A β-strand at the edge of a sheet poses a chemical problem. Its backbone offers hydrogen bonds that water can supply just as well, so a binder must both pair with the strand and fit the side chains around it. The site considered here, rich in aromatic and aliphatic residues, belonged to an anaphase-promoting complex subunit 4 WD40 domain-containing protein from Compsopogon caeruleus. Nothing was tested at the bench, and all structures and effects on binding were computed by a model.

The target sequence was: MVSHLCHSETLNSRRTVLFQEEFTFEDPSEGELQHHENNDPNSEHDRYWSNSGRSYYAAKSGNVSLREKENTLNTSEIQRVLLYGWSSSGRYIASLDQHFNDTVWIWNLRSSTPTAVLRHRHPVLDAQWDPFHERLAICTGQGTIFFWTPRASSCVDIPWKSFQASTLAWSPLGGILLARGRTSHLFLYVDLP

The 81-residue starting minibinder was: SVLMILFEFDPDDDGILYVYIAEGDERFEFSSYDPEELLEQVLEDLEDLPDWLVDIIKEQLGEMEEDARLALAFAFSEEEE

In silico complex, binder last:
Amino acid sequence: MVSHLCHSETLNSRRTVLFQEEFTFEDPSEGELQHHENNDPNSEHDRYWSNSGRSYYAAKSGNVSLREKENTLNTSEIQRVLLYGWSSSGRYIASLDQHFNDTVWIWNLRSSTPTAVLRHRHPVLDAQWDPFHERLAICTGQGTIFFWTPRASSCVDIPWKSFQASTLAWSPLGGILLARGRTSHLFLYVDLP
Amino acid sequence: SVLMILFEFDPDDDGILYVYIAEGDERFEFSSYDPEELLEQVLEDLEDLPDWLVDIIKEQLGEMEEDARLALAFAFSEEEE
């Protein structure tokens, strides 16, 4: 029973890893972004991001403060913790405190502290467990899909400017993630059959 | 690298069916008003696709075609009055 999932503002455990969404540029000179190799603004390459940077999770452990604010000013509203369910083995639960909706918490049933905390630059719109692997997929309505496993975390940057994922679904056959945008469907083949 | 296939259709914009495919640095882009023509273009340029992947592409294009057909029928029925 997981009756005491405490979404605290401070992480004090060496067993908990904070993963913070970050972005890095491949050409860091003066912080200027590289633009497309294609100079034709009306070509098919205009649909792609002009910079060459990538998203990643920066990992921290030990004593970390997640929030520095004194408290929430409006506590009369109903607070809800959103549960994303159990991983395929039943070992992990994913959750989100709706007051801090950019942050996903991963819990192991055997521990009083979370295994991982995943912070993003934008609100989490959906998170879905892989039906066959210990893997959580997360989207934030931007051009990146995030993955967590007990051994590793990763980010996949979507190259098309027009696509921003709002919902996720795993194929029931496994290995394929569907990400849905407003007028589009994106299939990611994370495990080829 | 992750293989990605993006299907895009906005009946409120141009009404054209798009398929975008990316793997590593390779990029492929296809478009047509006709899903059968679009599928032919994809199969011509992307050899040796597994049957299950071809089936997924066909199913998605069929769903987009039905949406396109419904949008067009709605537009014509409004003009007849």

The binder's first strand and the loop before it paired with the target through backbone hydrogen bonds, from Leu3, Ile5, Phe7 and Phe9 to target Tyr189, Phe187, His185 and Thr183, respectively. The binder's sheet met target Trp160, while its second helix lay against target Phe187 and Tyr189. Each variant was compared with the parent sequence, the best design up to that point. All mutations below are in the binder, and all residues numbered above 81 are the target's.

The first variant put isoleucine in place of Phe9, which bonded to target Thr183, valine in place of Ile21, which grazed Trp160, and tyrosine in place of Arg27, which lay against target Tyr48 and Pro159. With these mutations, predicted binding went down. Ile9 kept the backbone bond, but Tyr27 reached only Pro159, and the binder's Glu29 also lost target Tyr48. Weaker contact along this flank may have contributed.

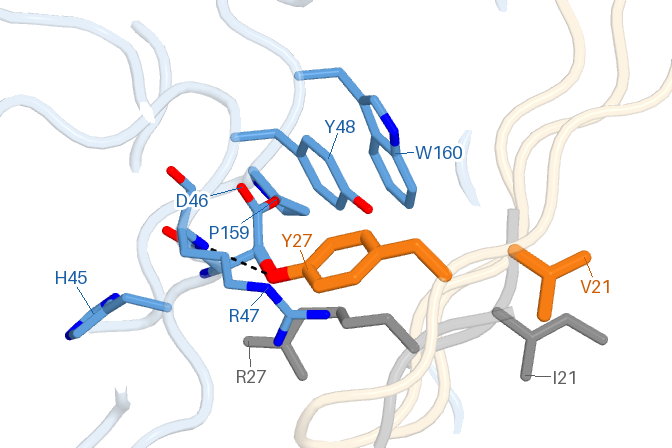
Tyrosine in place of Arg27 and valine in place of Ile21, near target Tyr48, Pro159 and Trp160, with old side chains gray, new ones orange and target residues blue. Only one of the repeated predictions is pictured each time, with dashes for its possible hydrogen bonds; the text follows the consensus of the predictions, so the two can differ.

The next variant had methionine in place of Ile5, beside target Tyr189, and aspartate in place of Glu37, away from the interface. In the second helix it had phenylalanine in place of Trp52, which touched Ile176, Tyr189 and Pro193, and glutamate in place of Gln60, which hydrogen-bonded to His185. It was predicted to bind better and became the parent sequence. Met5 preserved the old contacts, Phe52 retained only Tyr189, and Glu60 both bonded to and rested against His185. A carboxylate can be a good partner for histidine, though no mutation could be credited alone.

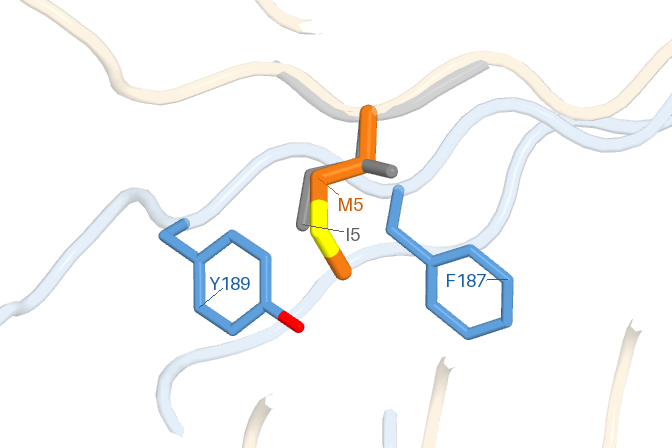
Methionine in place of Ile5, beside target Phe187 and Tyr189.

Isoleucine in place of Val2, which touched target Leu188, came with tyrosine in place of Ile56, which met Phe187 and Tyr189. The pair disfavored binding in the model. Ile2 added Val156, while Tyr56 exchanged Tyr189 for Ile176. The binder's Phe52 also left Tyr189, and its Asp10 lost a salt bridge to Arg182. A bulky phenol may have fitted poorly between helix and target.

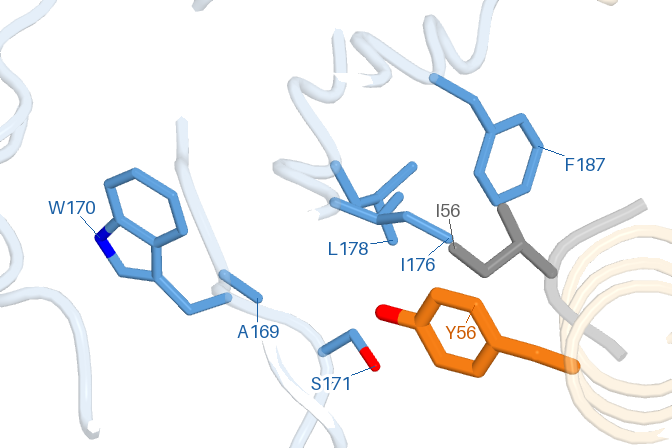
Tyrosine in place of Ile56, near target Ile176, Leu178 and Phe187, with the old binder laid onto the new pose.

Tyrosine in place of Ile56 returned, with proline in place of the noncontacting Glu47 and lysine in place of Leu3, which lay against target Tyr189 and Leu192. The predicted grip loosened. Lys3 kept its backbone bond but lost Leu192, and Tyr56 touched only Phe187, while Glu60 gained a salt bridge to Arg180. Two setbacks with Tyr56 cast suspicion on it without isolating it.

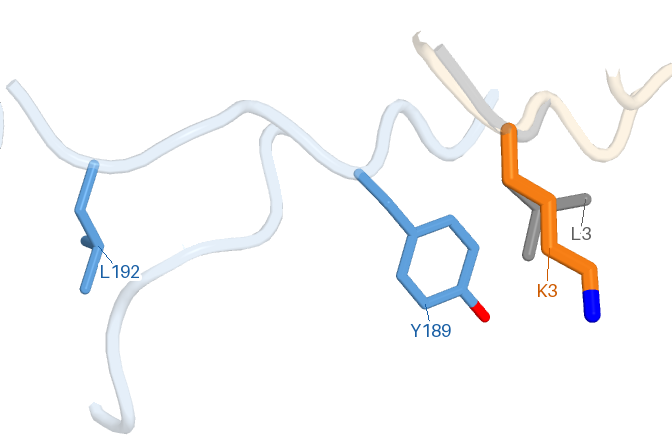
Lysine in place of Leu3, beside target Tyr189 and Leu192.

Serine in place of Leu6, which nestled among target Trp160, Phe163 and Leu186, was combined with valine in place of Phe9, the partner of Thr183, and asparagine in place of Arg27, beside target Tyr48. The computed verdict was strongly destabilizing for binding. Ser6 and Asn27 formed new hydrogen bonds, but Ser6 lost Phe163 and Leu186, and Val9 let go of the target. Polar contacts were probably poor compensation for uncovering a hydrophobic patch and shortening the strand pairing.

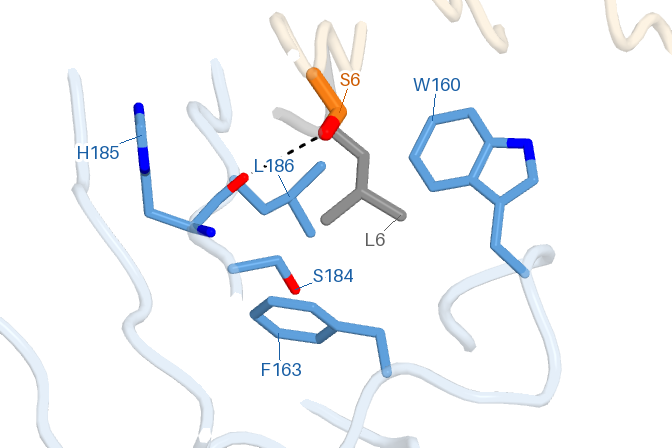
Serine in place of Leu6, near target Trp160, Phe163, His185 and Leu186.

Another variant carried tryptophan in place of Tyr18, which had no steady contact, methionine in place of Ile21, at the fringe of target Trp160, and leucine in place of Phe52, against Tyr189. Modelled binding fell. Trp18 reached target Arg47, but Leu52 made no lasting contact, suggesting that the helix benefited from an aromatic ring there.

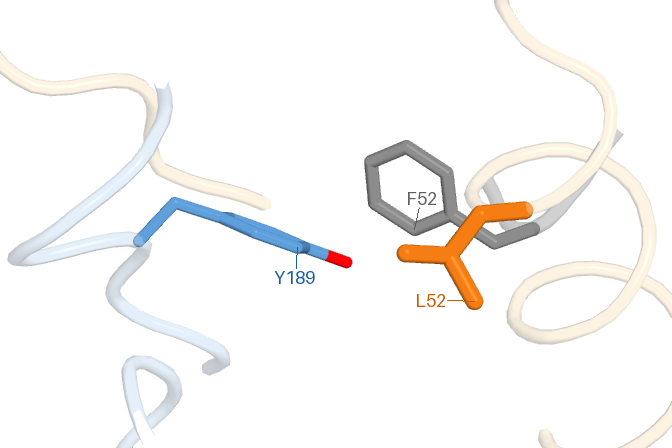
Leucine in place of Phe52, near target Tyr189.

Alanine in place of Leu3, beside target Tyr189 and Leu192, accompanied tyrosine in place of Phe9, bonded to Thr183, and methionine in place of Asp10, the partner of Arg182. This variant was expected to bind the target worse. Both backbone bonds survived, but Ala3 lost Leu192, Met10 contacted nothing, and the binder's Phe52 and Ile56 left Tyr189. Intact pairing apparently could not make up for thinner side-chain contact.

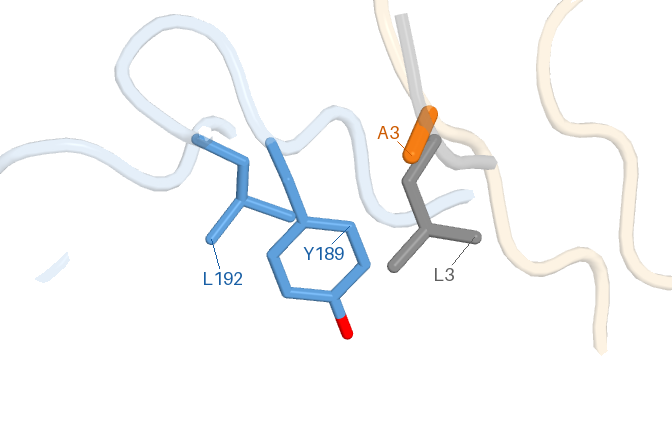
Alanine in place of Leu3, beside target Tyr189 and Leu192.

Tryptophan in place of Val2, against target Leu188, and valine in place of Leu6, in the patch around Phe163, came next. With them were tyrosine in place of Glu8, which hydrogen-bonded to Ser162, and asparagine in place of Asp10, paired with Arg182. Together they strongly disfavored predicted binding. The binder shifted, and although Trp2 spread over Phe147, Val156, Leu188 and Val190, both polar interactions disappeared. Val6 also fell short of Phe163, again suggesting that leucine's reach mattered.

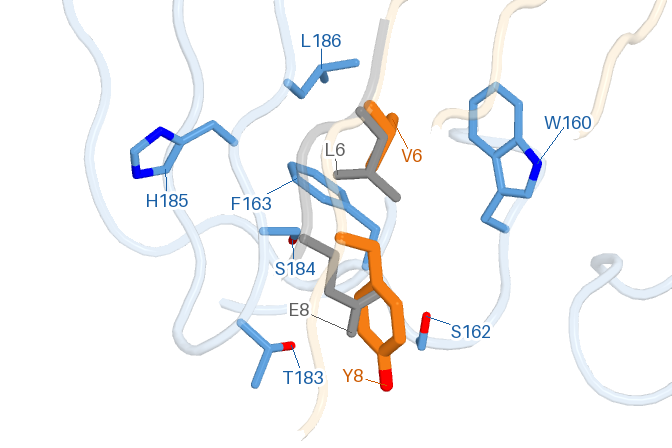
Valine in place of Leu6 and tyrosine in place of Glu8, near target Trp160, Ser162, Phe163 and Ser184.

Tryptophan in place of Val2, by target Leu188, was then joined by threonine in place of Phe7, isoleucine in place of Leu53 and tyrosine in place of Ile56, three residues that together covered Phe187 and Tyr189. The modelled grip loosened sharply. Trp2 again made broad contact and Ile53 added Ile176, but Thr7 lost Phe187 and Tyr56 only brushed it. Poorer coverage of that ring was a plausible cause.

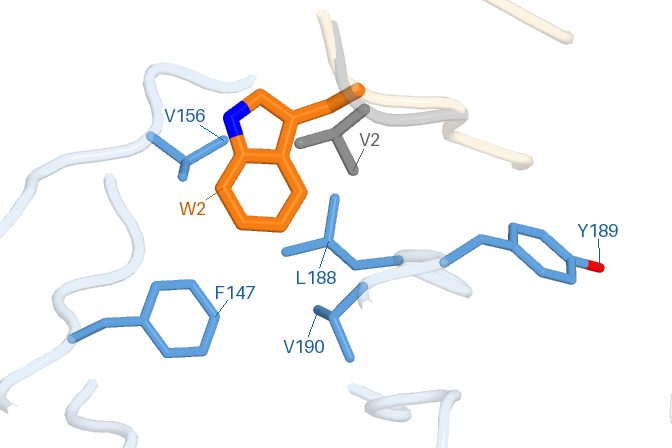
Tryptophan in place of Val2, among target Phe147, Val156, Leu188 and Val190.

Phenylalanine in place of Leu3, against target Tyr189 and Leu192, came with lysine in place of Arg27, against target Tyr48, and glycine in place of Glu63, which skimmed His185. The predicted effect was roughly neutral, and the parent sequence stayed. Phe3 kept Tyr189 and Lys27 moved to Pro159. The binder lost contacts with target Arg47 and Tyr48, so that flank seemed dispensable here, perhaps because Met4 and Met5 gained Leu188 and Phe187.

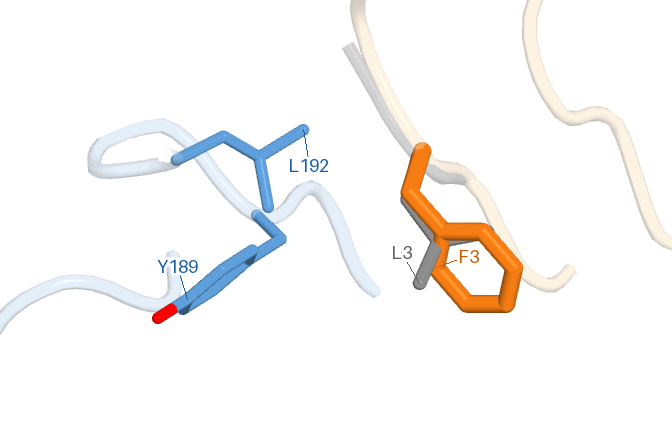
Phenylalanine in place of Leu3, beside target Tyr189 and Leu192.

Along the first strand, one variant had isoleucine in place of Met5, alanine in place of Leu6, valine in place of Phe7 and asparagine in place of Asp10. The old side chains had met target Tyr189, the Phe163 patch, Phe187 and Arg182, respectively. Predicted binding dropped steeply. The backbone bonds at positions 5 and 7 persisted, but Ala6 lost Phe163, Val7 lost Phe187 and Asn10 made no salt bridge. Shrinking neighboring hydrophobic residues probably left both faces of the strand underpacked.

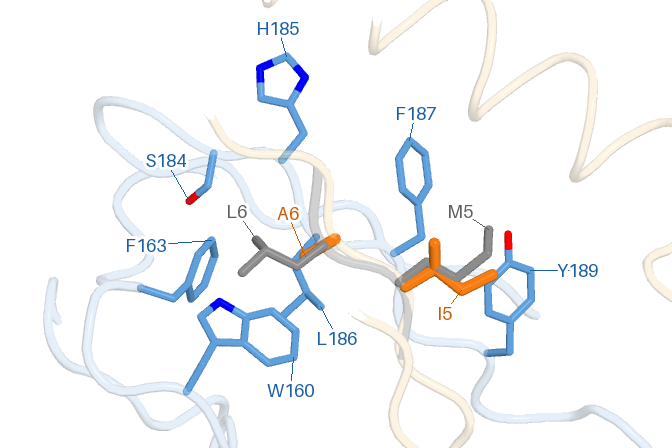
Alanine in place of Leu6 and isoleucine in place of Met5, near target Phe163, Leu186, Phe187 and Tyr189.

Phenylalanine in place of Leu3 reappeared with valine in place of Leu53, both at positions touching target Tyr189, and leucine in place of the noncontacting Tyr18. This variant was predicted to bind far worse. Phe3 kept leucine's contacts, but Val53 scarcely reached Tyr189. Elsewhere, Met4 left Trp160 and Phe9 lost its backbone bond to Thr183, so the pairing may have frayed at that end.

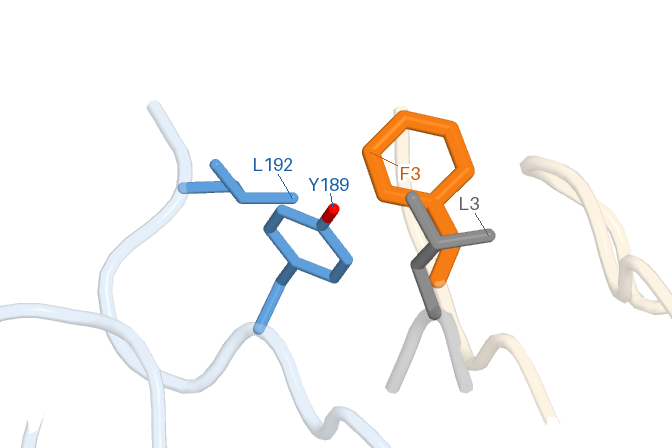
Phenylalanine in place of Leu3, with target Tyr189 and Leu192.

Lysine in place of Leu3 and valine in place of Leu53, again the neighbors of target Tyr189, were combined with valine in place of Leu43, which had no steady target contact. The combination favored binding in the model and became the parent sequence. The binder settled differently, with Val53 on Phe187, Val2 gaining Val156 and Val190, and Met4 gaining Leu186. Lys3 kept leucine's contacts, presumably through its aliphatic stem, while Asp10's salt bridge proved expendable. Lys3 and Val53 had each appeared in weaker variants, so the gain probably depended on the combination and its new pose.

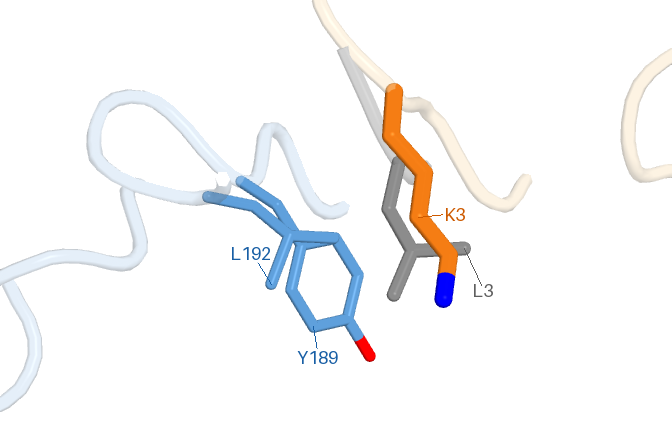
Lysine in place of Leu3, with target Tyr189 and Leu192.

Phenylalanine in place of Ala22, which touched target Trp160, was paired with alanine in place of Pro35, outside the interface. The predicted grip tightened, and both mutations entered the parent sequence. Phe22 lay against Trp160, and the binder's Ile57 gained Phe187. An aromatic ring can cover more of an indole than a methyl group can, although Ala35 may also have helped.

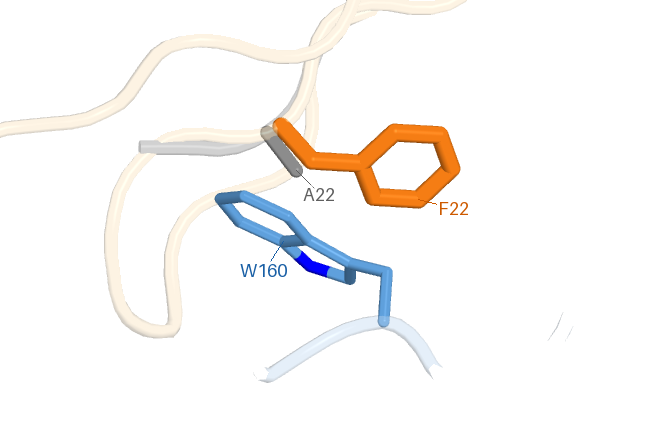
Phenylalanine in place of Ala22, beside target Trp160.

Leucine in place of Lys3 and glutamate in place of Met5, both against target Tyr189, came with phenylalanine in place of Gly24, a loop residue grazing Trp160. The model judged this severely destabilizing for binding and could not place the binder reliably. With no trustworthy contacts, the cause remained uncertain, but a charge beside the aromatic patch or the loss of a flexible glycine could have been costly.

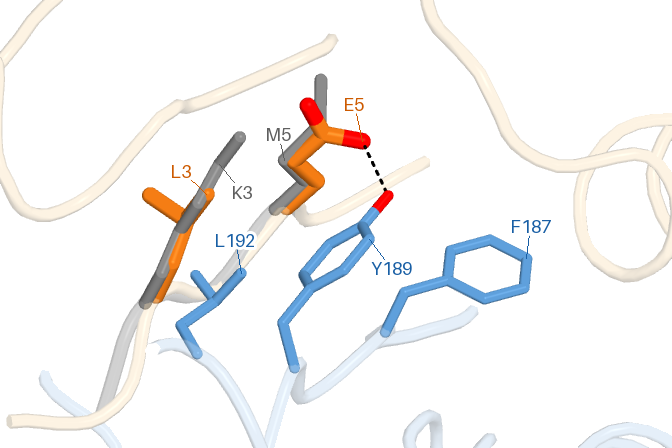
Leucine in place of Lys3 and glutamate in place of Met5, with target Phe187, Tyr189 and Leu192.

Asparagine in place of Glu8, by target Ser184, accompanied alanine in place of Pro50, on Ile176 and Tyr189, and leucine in place of Val53, on Phe187. The variant also had proline in place of Phe52, which by now touched Ser171, Pro172, Ile176, Leu178 and Phe187. Computed binding went down sharply. The pose moved, Ala50 lost contact, Leu53 turned to Ile176 and Pro52 merely grazed Leu173. Proline removed a well-packed ring and may also have disturbed the helix.

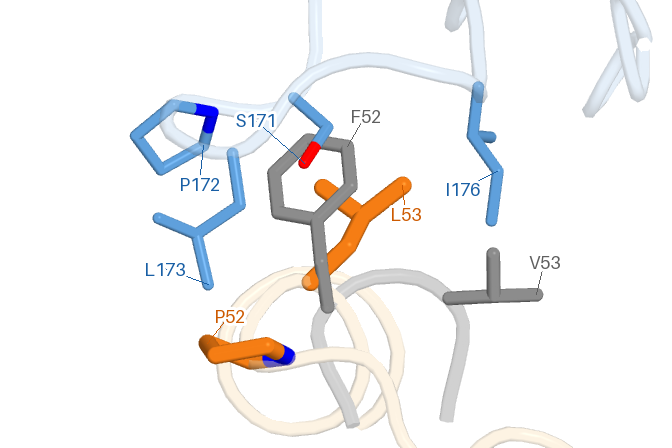
Proline in place of Phe52 and leucine in place of Val53, near target Ser171, Pro172, Leu173 and Ile176, with the old binder laid onto the new pose.

Alanine in place of Pro50, by target Ile176 and Tyr189, was also tried with tryptophan in place of Phe22, on Trp160, leucine in place of Ile57, on Phe187, and glutamine in place of Glu60, bonded to His185. This variant was predicted to bind about as well, and the parent sequence was retained. Trp22 and Gln60 preserved their contacts, whereas Ala50 and Leu57 largely withdrew. Positions 50 and 57 thus seemed tolerant, and a charge at 60 appeared unnecessary.

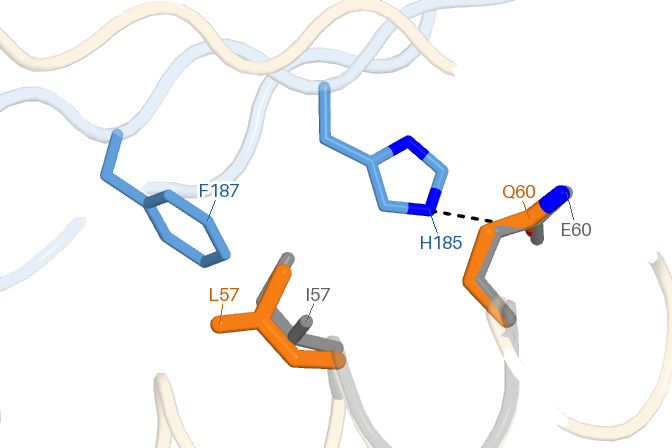
Glutamine in place of Glu60 and leucine in place of Ile57, near target His185 and Phe187.

Alanine in place of Lys3, beside target Tyr189, came with lysine in place of Phe7 and isoleucine in place of Val53, both against Phe187. These mutations heavily disfavored predicted binding, and no dependable pose emerged. Contacts could offer no explanation, but a charged residue replacing the ring at position 7 was a likely suspect, given the earlier variants with threonine and valine there.

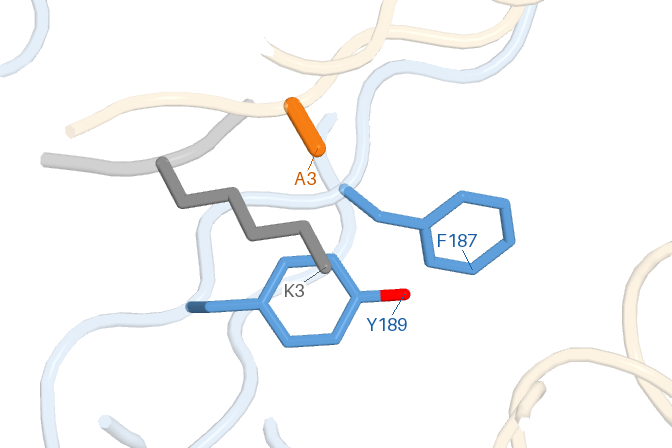
Alanine in place of Lys3, near target Phe187 and Tyr189, with the variant laid onto the earlier design's pose.

The best design was therefore the variant that introduced Phe22 and Ala35, which also inherited Lys3, Met5, Asp37, Val43, Phe52, Val53 and Glu60. It was predicted to bind far better than the starting design, with a confidently modelled interface.

Its sequence was: SVKMMLFEFDPDDDGILYVYIFEGDERFEFSSYDAEDLLEQVVEDLEDLPDFVVDIIKEELGEMEEDARLALAFAFSEEEE

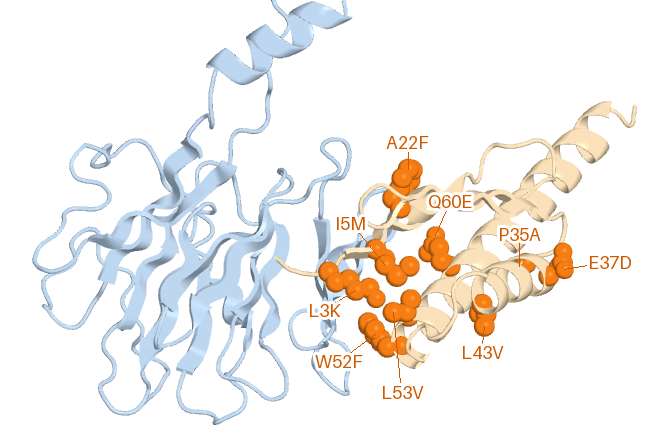
The whole final complex, with the target pale blue, the binder pale orange and side chains that differ from the start as orange spheres.

The predictions favored a binder that paired its backbone at positions 3, 5, 7 and 9 with target Tyr189, Phe187, His185 and Thr183, and covered both faces of that strand with hydrophobic side chains. On one face, binder Val2 and Met4 covered target Leu188, Leu6 reached Phe163 and Leu186, and an aromatic residue at 22 met Trp160. On the other, Met5 lay against target Tyr189, while Phe7, Phe52, Val53 and Ile56 gathered around Phe187. Glutamate or glutamine at 60 supplied a hydrogen bond to His185.

The predictions argued against smaller residues at 6, nonaromatic residues at 7 or 52, tyrosine at 56 and a charge at 5, and extra bulk at 2 rescued nothing. Because mutations always came in groups, these preferences remained inferences, but they consistently pointed to close hydrophobic packing around an intact strand pairing.